User: The target is a nucleotidyltransferase family protein from Gemmatimonadales.

Target sequence: MHRDVPILAQDFRDFIASLEAHQVVSILVGGFALGYHGVVRATSDIDFLYDRSPKNVSRLCSALTEFGAPPHVIDPEFMQHADAITMIGQPPLRIDLLASISGVSFSEVRAGALSVEVDGHPLLVIGLAALKTNKAATDRVKDREDLRRLEAVRE

Starting nanobody, numbered sequentially along the chain: DVQLVESGGGLVNPGGSLRLSCAASGRTVSDYSMGWFRQAPGKEREFVVAIGRDGRTYDAVSLEGRFTISRDNAKNTVYLQINSLRPEDTAVYYCASGKRALYLYSGEDAPGLYWGQGTLVTVSS

Folding the sequences together gives this model.
Amino acid sequence: MHRDVPILAQDFRDFIASLEAHQVVSILVGGFALGYHGVVRATSDIDFLYDRSPKNVSRLCSALTEFGAPPHVIDPEFMQHADAITMIGQPPLRIDLLASISGVSFSEVRAGALSVEVDGHPLLVIGLAALKTNKAATDRVKDREDLRRLEAVRE
Amino acid sequence: DVQLVESGGGLVNPGGSLRLSCAASGRTVSDYSMGWFRQAPGKEREFVVAIGRDGRTYDAVSLEGRFTISRDNAKNTVYLQINSLRPEDTAVYYCASGKRALYLYSGEDAPGLYWGQGTLVTVSS
């Protein structure tokens, strides 16, 4: 039985299910990962860092197809580029697929990632150390406040 | 076959209210995301409001909360309640059904998206 109102919108839960069904290697980052670490703020998009290998990008494209994404976002050559950002939808319902994030490599994020259950779904989440490093490298006002709050979180 | 049939359009005075209906067949409205769009003369179709399978609703910020979607699962019907009607609300209103609310909200074409034929709302000056 669910204890409270679901935290994630249905589309986000459906997308996570598609990633799992297709064995996509991806890691939750950004605002929902902040929430996992105890820094709760309003967020309307969900962000995933993915492994850029050709095999994993192929799996991600299969997950996007099952999810029903518009064909134009399914571009495996583009998605393998280190600076690729694929956005599906618009706020308050946007899914961001990131080939990289500031301050940390995929392998550094993966090494510290936590295997968690987010709203009933198994998922990798960026670890606290890598999240702090990412926020420190991303010099926006909201990211500085996020970092300050993360530094106050007890482990 | 998925069919969406809108009704309830007509001529209304400014400041009035109107409720549009969208009767669905070939899909259960509680199993899909449902939405309303509108197209004024000479303009592109624009998003108005959507409801996801989980009951969450999404509305266009520019419409200032004057538009509310609801659904009646027993009648397999969704509704659009339009309040404080203005002349710029004059448009053909379309019901839409899709697998994901985020595609309705964004206006992106996606597989499995279906449209009704529309119902005209005219707000007199």

All structures and effects on binding here are computed estimates, untested by experiment.

In the first round, does the binder edit E108→V do anything to binding at all?

Expert: Not really, it's predicted to be neutral. In CDR3, E108 rests against target P70 and hydrogen-bonds to the backbone of target G89. Valine only grazes P70 and loses that bond, and binder R56 loses its bond to target P6. These contacts seem dispensable, and the starting design remains the baseline.

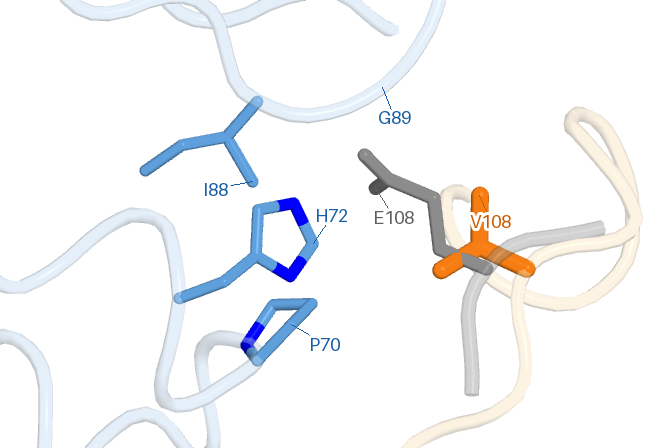
E108→V near target P70 and G89, with the old side chain gray, the new one orange and target residues blue. Only one of the repeated predictions is pictured each time, with dashes for its possible hydrogen bonds; the discussion ignores those that don't recur across predictions.

User: Does R56→D compromise binding relative to the baseline?

Expert: No, it's predicted to match it. R56, in CDR2, hydrogen-bonds to the backbone of target P6 and I7 and lies against A9. Aspartate makes no lasting contact, and binder D54 also loses its bond to target Q10. This patch appears to contribute little, and the baseline stays.

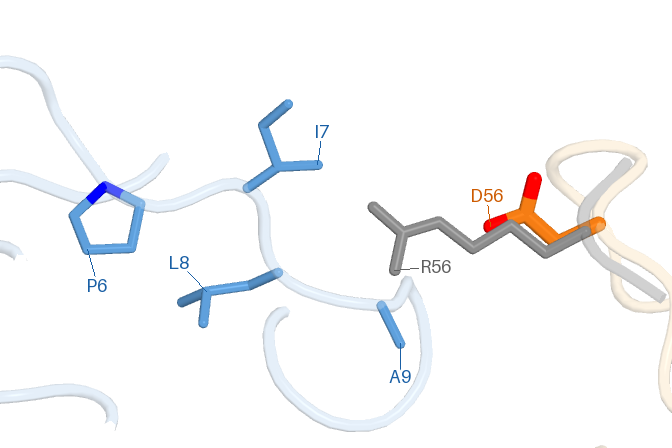
R56→D beside target P6, I7, L8 and A9.

User: Would D54→Y + L102→I be expected to raise or lower binding?

Expert: Lower it, most likely by a lot. In the baseline, D54 in CDR2 touches target Q10 and bonds to its backbone. L102 in CDR3 nestles among target D11, I88, G89, L93 and I95, with its backbone bonded to D11. The variant has no reliable pose. Tyrosine's bulk or isoleucine's branching near the backbone could be responsible, but the pair can't be separated, and both are dropped.

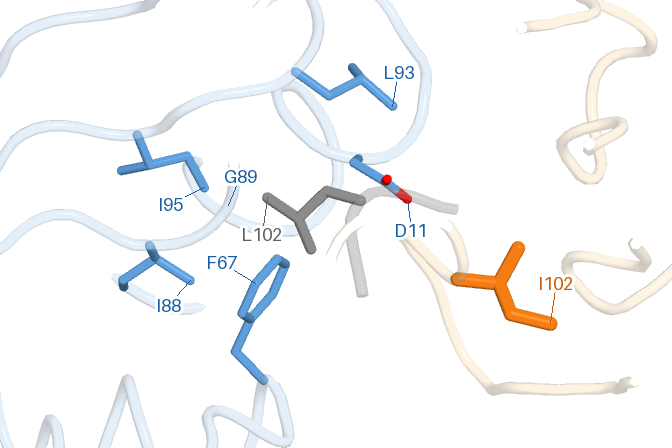
L102→I laid onto the earlier pose, among target D11, I88, L93 and I95.

User: How would binding shift if the binder took on R100→D + Y105→W?

Expert: It would likely weaken sharply. In CDR3, R100 forms a salt bridge with target D14, contacts D11 and F67, and bonds to the F67 backbone. Y105 lies along target Q90, P91 and P92 and bonds to the P91 backbone. The variant can't be placed with confidence. Aspartate beside the acidic D11 and D14 plausibly brings repulsion, though the larger tryptophan may also matter. Neither is kept.

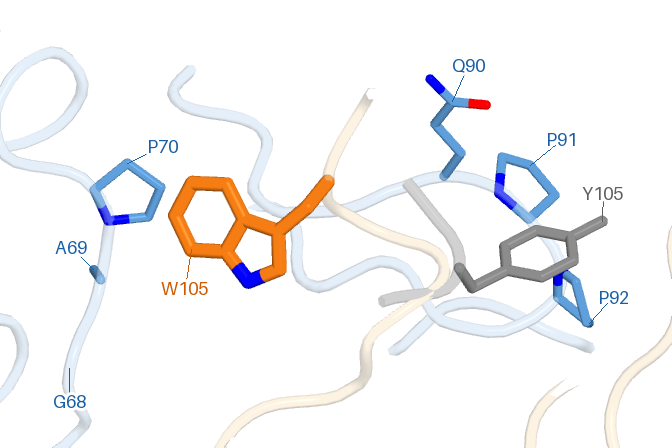
Y105→W laid onto the earlier pose, near target Q90, P91 and P92.

User: What's Y105→D alone likely to do to binding?

Expert: Likely diminish it greatly. The ring that covers target Q90 to P92 gives way to a short, charged side chain, and no dependable pose emerges. A carboxylate may be costly to bury against this proline-rich loop. The baseline keeps Y105.

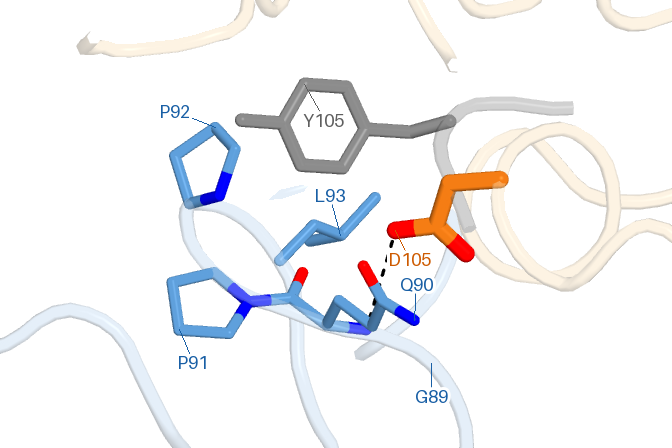
Y105→D beside target Q90, P91 and P92.

User: Does the Y103→F variant retain, exceed or fall short of the baseline's binding?

Expert: It's predicted to exceed it. Y103, in CDR3, sits against target F67, G68, A69, P70 and I88 and hydrogen-bonds to the A69 backbone. Phenylalanine keeps the packing without that bond, while binder R56 loses its bond to target P6. This mostly nonpolar patch probably suits a ring with no hydroxyl to strip of water. Y103→F enters the baseline.

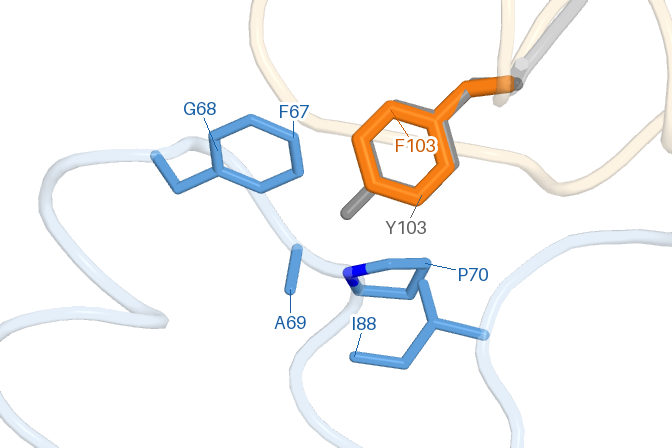
Y103→F against target F67, G68, A69, P70 and I88.

User: Does F103→V do anything to binding at all?

Expert: Yes, it's predicted to weaken it. Valine only brushes target G68 and P70, giving up the ring's contacts with F67, A69 and I88. Binder L102 trades target G89 for F67, and binder E108 gains a bond to target H72, but these apparently don't compensate. Being nonpolar seems insufficient without the ring's reach, so F103 stays.

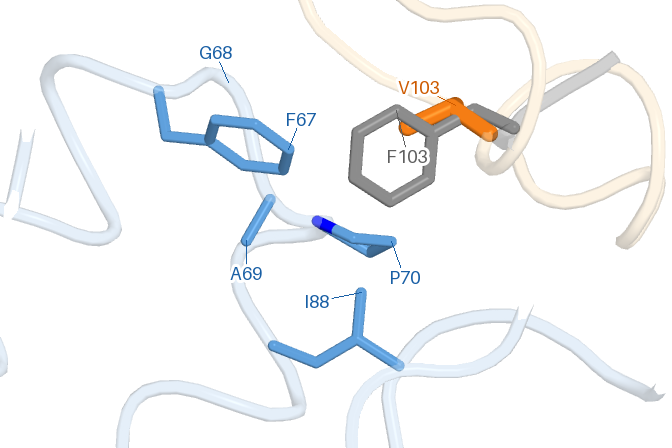
F103→V facing target F67, G68, P70 and I88.

User: Does Y105→V compromise binding relative to the baseline?

Expert: No, it's expected to match it. Valine loses tyrosine's packing along target Q90 to P92 and its bond to P91, but keeps the hydrogen bond from its own backbone to Q90. The ring therefore looks optional, which suggests that aspartate's trouble here is its charge more than its size. The baseline is unchanged.

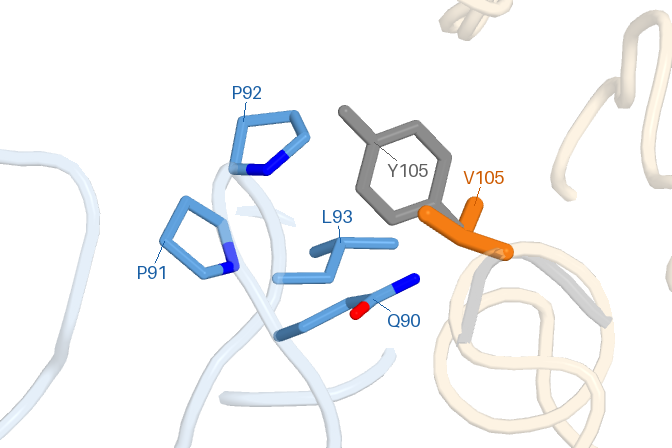
Y105→V beside target Q90, P91 and P92.

User: Would Y58→G + A110→L be expected to raise or lower binding?

Expert: Lower it, most likely by a wide margin. Y58, in CDR2, leans on target P92 and L93, and glycine loses both. In CDR3, A110 only skims target G68 and P70, whereas leucine presses against P70. The pose shifts: binder R53 leaves target Q10, and binder Y105 gains target L93 but loses its Q90 packing and P91 bond. Either the missing ring or the added bulk could drive this, and neither edit is kept.

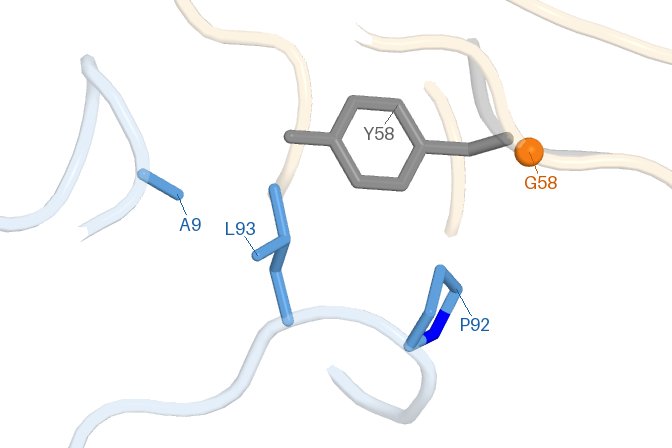
Y58→G near target P92 and L93.

User: How would binding shift if the binder took on A101→R?

Expert: It would probably weaken severely. A101, in CDR3, hydrogen-bonds to target D11 through its backbone, and the arginine variant yields no trustworthy pose. A positive charge might look attractive near D11, but such a close backbone approach probably leaves little room for a long side chain. A101 stays.

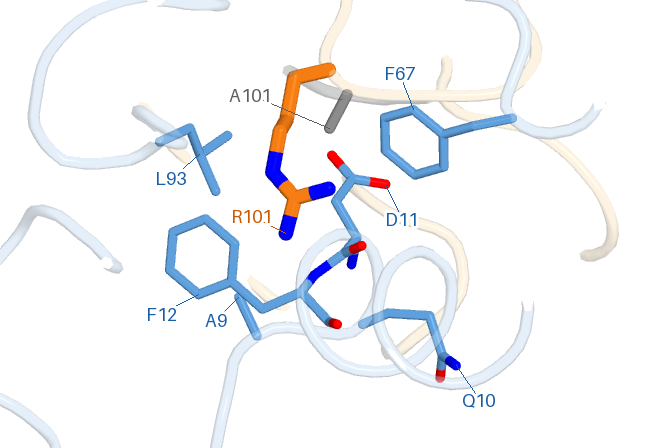
A101→R laid onto the earlier pose, near target Q10, D11 and F67.

User: What's S106→E likely to do to binding?

Expert: Likely diminish it. S106, in CDR3, sits against target G89, while glutamate contacts target P70 instead. The neighboring binder Y105 loses its bonds to target Q90 and P91, along with its P91 packing. The longer, charged side chain seems to unsettle this part of the loop, so serine stays.

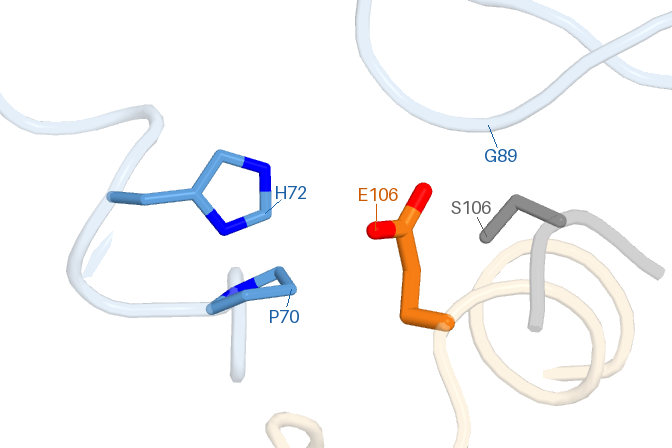
S106→E near target P70, H72 and G89, with the old binder laid onto the new pose.

User: Does the F103→A variant retain, exceed or fall short of the baseline's binding?

Expert: It's predicted to fall short. Alanine makes no steady contact where the ring covers target F67 to P70 and I88. Binder L102 picks up target F67, as it does with valine at 103, again apparently without making up the loss. The baseline keeps its ring.

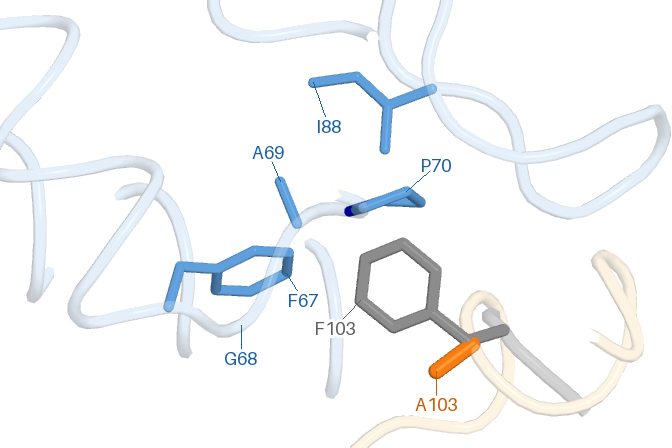
F103→A facing target F67, A69, P70 and I88.

User: Does S106→H do anything to binding at all?

Expert: Yes, it's predicted to weaken it greatly. Histidine keeps serine's contact with target G89 and adds Q90. However, binder K99 loses its bond to the backbone of target E66, binder Y105 its bond to target P91, and binder E108 its contact with target P70. The ring may fit only by displacing other parts of CDR3, and it isn't kept.

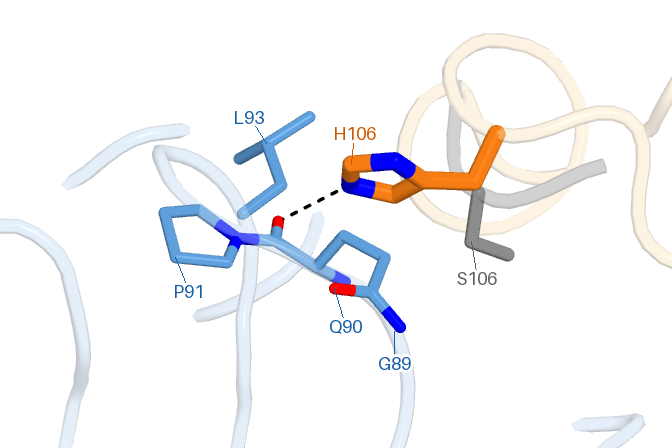
S106→H beside target G89 and Q90.

User: Does S106→T compromise binding relative to the baseline?

Expert: Yes, in the predictions it does. Threonine also touches target Q90 as well as G89, but binder Y105 loses its backbone bond to Q90. Even an extra methyl group seems to be too much, which fits the results for glutamate and histidine. S106 remains.

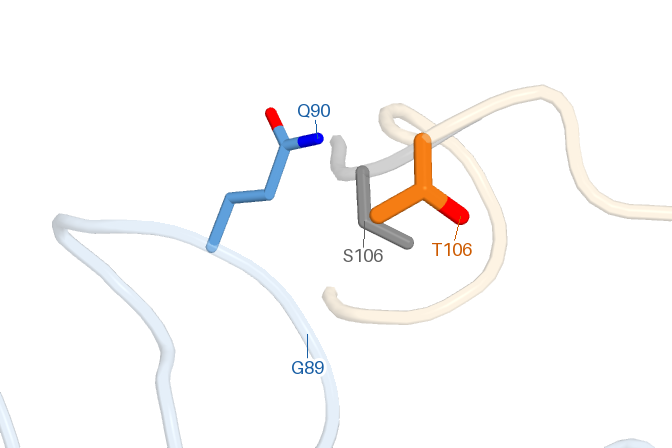
S106→T beside target G89 and Q90.

User: Would R56→F + F103→T be expected to raise or lower binding?

Expert: Lower it, most likely steeply. In this baseline R56 rests on target A9, and F103 covers target F67 to P70 and I88. No credible pose is found for the variant. Losing the ring at 103 probably contributes, as with valine and alanine, but phenylalanine at 56 may add to the damage. Both are dropped.

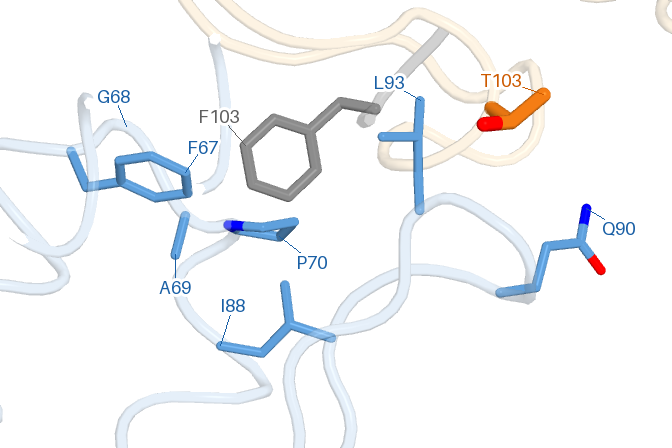
F103→T laid onto the earlier pose, near target F67, P70 and I88.

User: How would binding shift if the binder took on G52→A + L113→M?

Expert: It would probably strengthen. G52, in CDR2, has no steady target contact, and alanine just reaches target Q10. Position 113, in CDR3, makes no lasting contact with either side chain. Elsewhere, binder D54 loses its bond to target Q10, binder Y105 loses its packing against target P91, and binder R56 comes near the like-charged target R13. The contacts don't explain the gain, and neither edit can be credited alone. Both join the baseline.

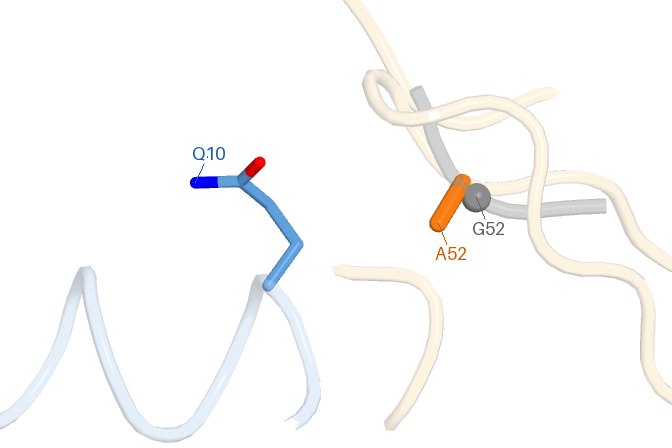
G52→A next to target Q10.

User: What's Y58→V likely to do to binding?

Expert: Likely diminish it greatly. Valine still touches target P92 and L93, as tyrosine does, while binder Y105 regains target P91 and binder E108 bonds to the backbone of target G89. These contacts don't account for the drop. The large ring may fill space or support the binder's loops, which would also fit the result for the pair containing glycine at 58. Y58 stays.

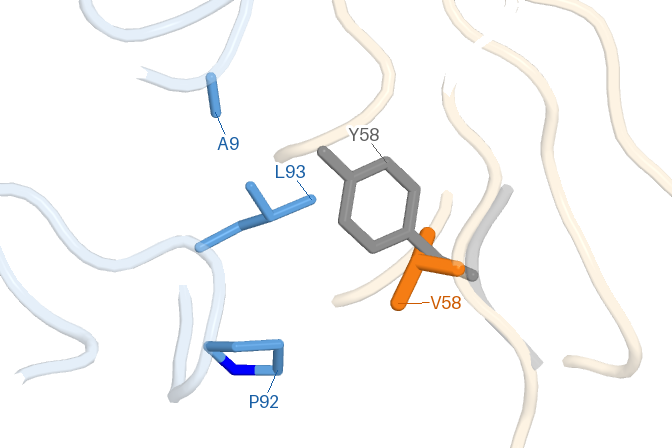
Y58→V near target P92 and L93.

User: Does the L102→M variant retain, exceed or fall short of the baseline's binding?

Expert: It's predicted to exceed it. Methionine keeps leucine's backbone bond to target D11 and its contacts with D11, I88, L93 and I95, while exchanging G89 for F67. A flexible, unbranched side chain plausibly fits this hydrophobic pocket better. Around it, binder Y105 gains target P91 and L93, and binder R56 trades target A9 for a bond to the L8 backbone. Binder Y58 loses target P92, and binder F103 loses target G68. L102→M is carried forward.

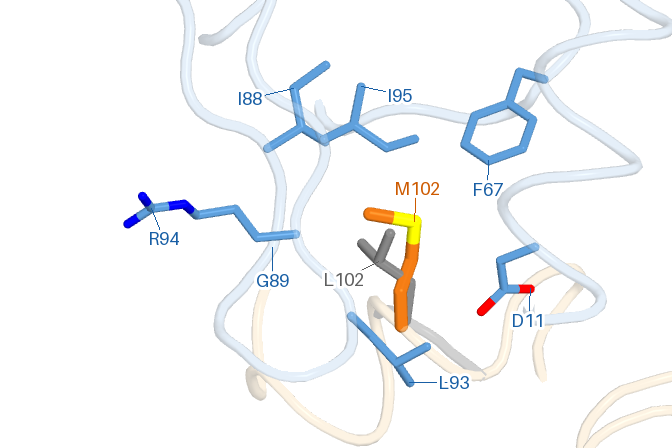
L102→M among target D11, F67, I88, L93 and I95.

User: Which design comes out best overall?

Expert: The one carrying G52→A + L102→M + Y103→F + L113→M. It is predicted to bind far better than the starting design, and its interface is modeled with confidence.

Its sequence is: DVQLVESGGGLVNPGGSLRLSCAASGRTVSDYSMGWFRQAPGKEREFVVAIARDGRTYDAVSLEGRFTISRDNAKNTVYLQINSLRPEDTAVYYCASGKRAMFLYSGEDAPGMYWGQGTLVTVSS

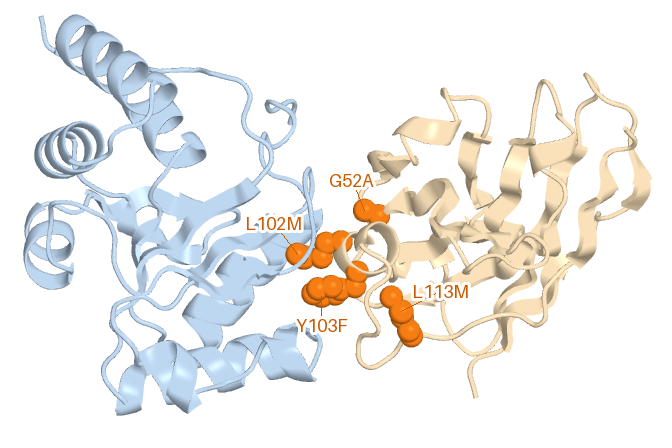
The whole final complex, with the target pale blue, the binder pale orange and side chains that differ from the start as orange spheres.

User: What does this target want from a binder?

Expert: The predictions favor a CDR3 that joins nonpolar packing to polar anchors. Binder position 102 does best with methionine, in the pocket formed by target F67, I88, L93 and I95. Position 103 wants an aromatic ring against target F67, A69, P70 and I88, preferably phenylalanine. The backbone at binder 101 and 102 bonds to target D11, and binder R53 and R100 form salt bridges with target D14, though neither arginine is tested alone.

The predictions also favor keeping alanine at binder 101, serine at 106 and tyrosine at 58, the last beside target L93. Alanine at 52 and methionine at 113 are supported only as a pair. There is more freedom at binder 56, 105 and 108, which tolerate aspartate, valine and valine, respectively.

The changes to avoid, on these predictions, are arginine at 101, aspartate at 105, anything larger than serine at 106, and small side chains in place of the rings at 58 and 103.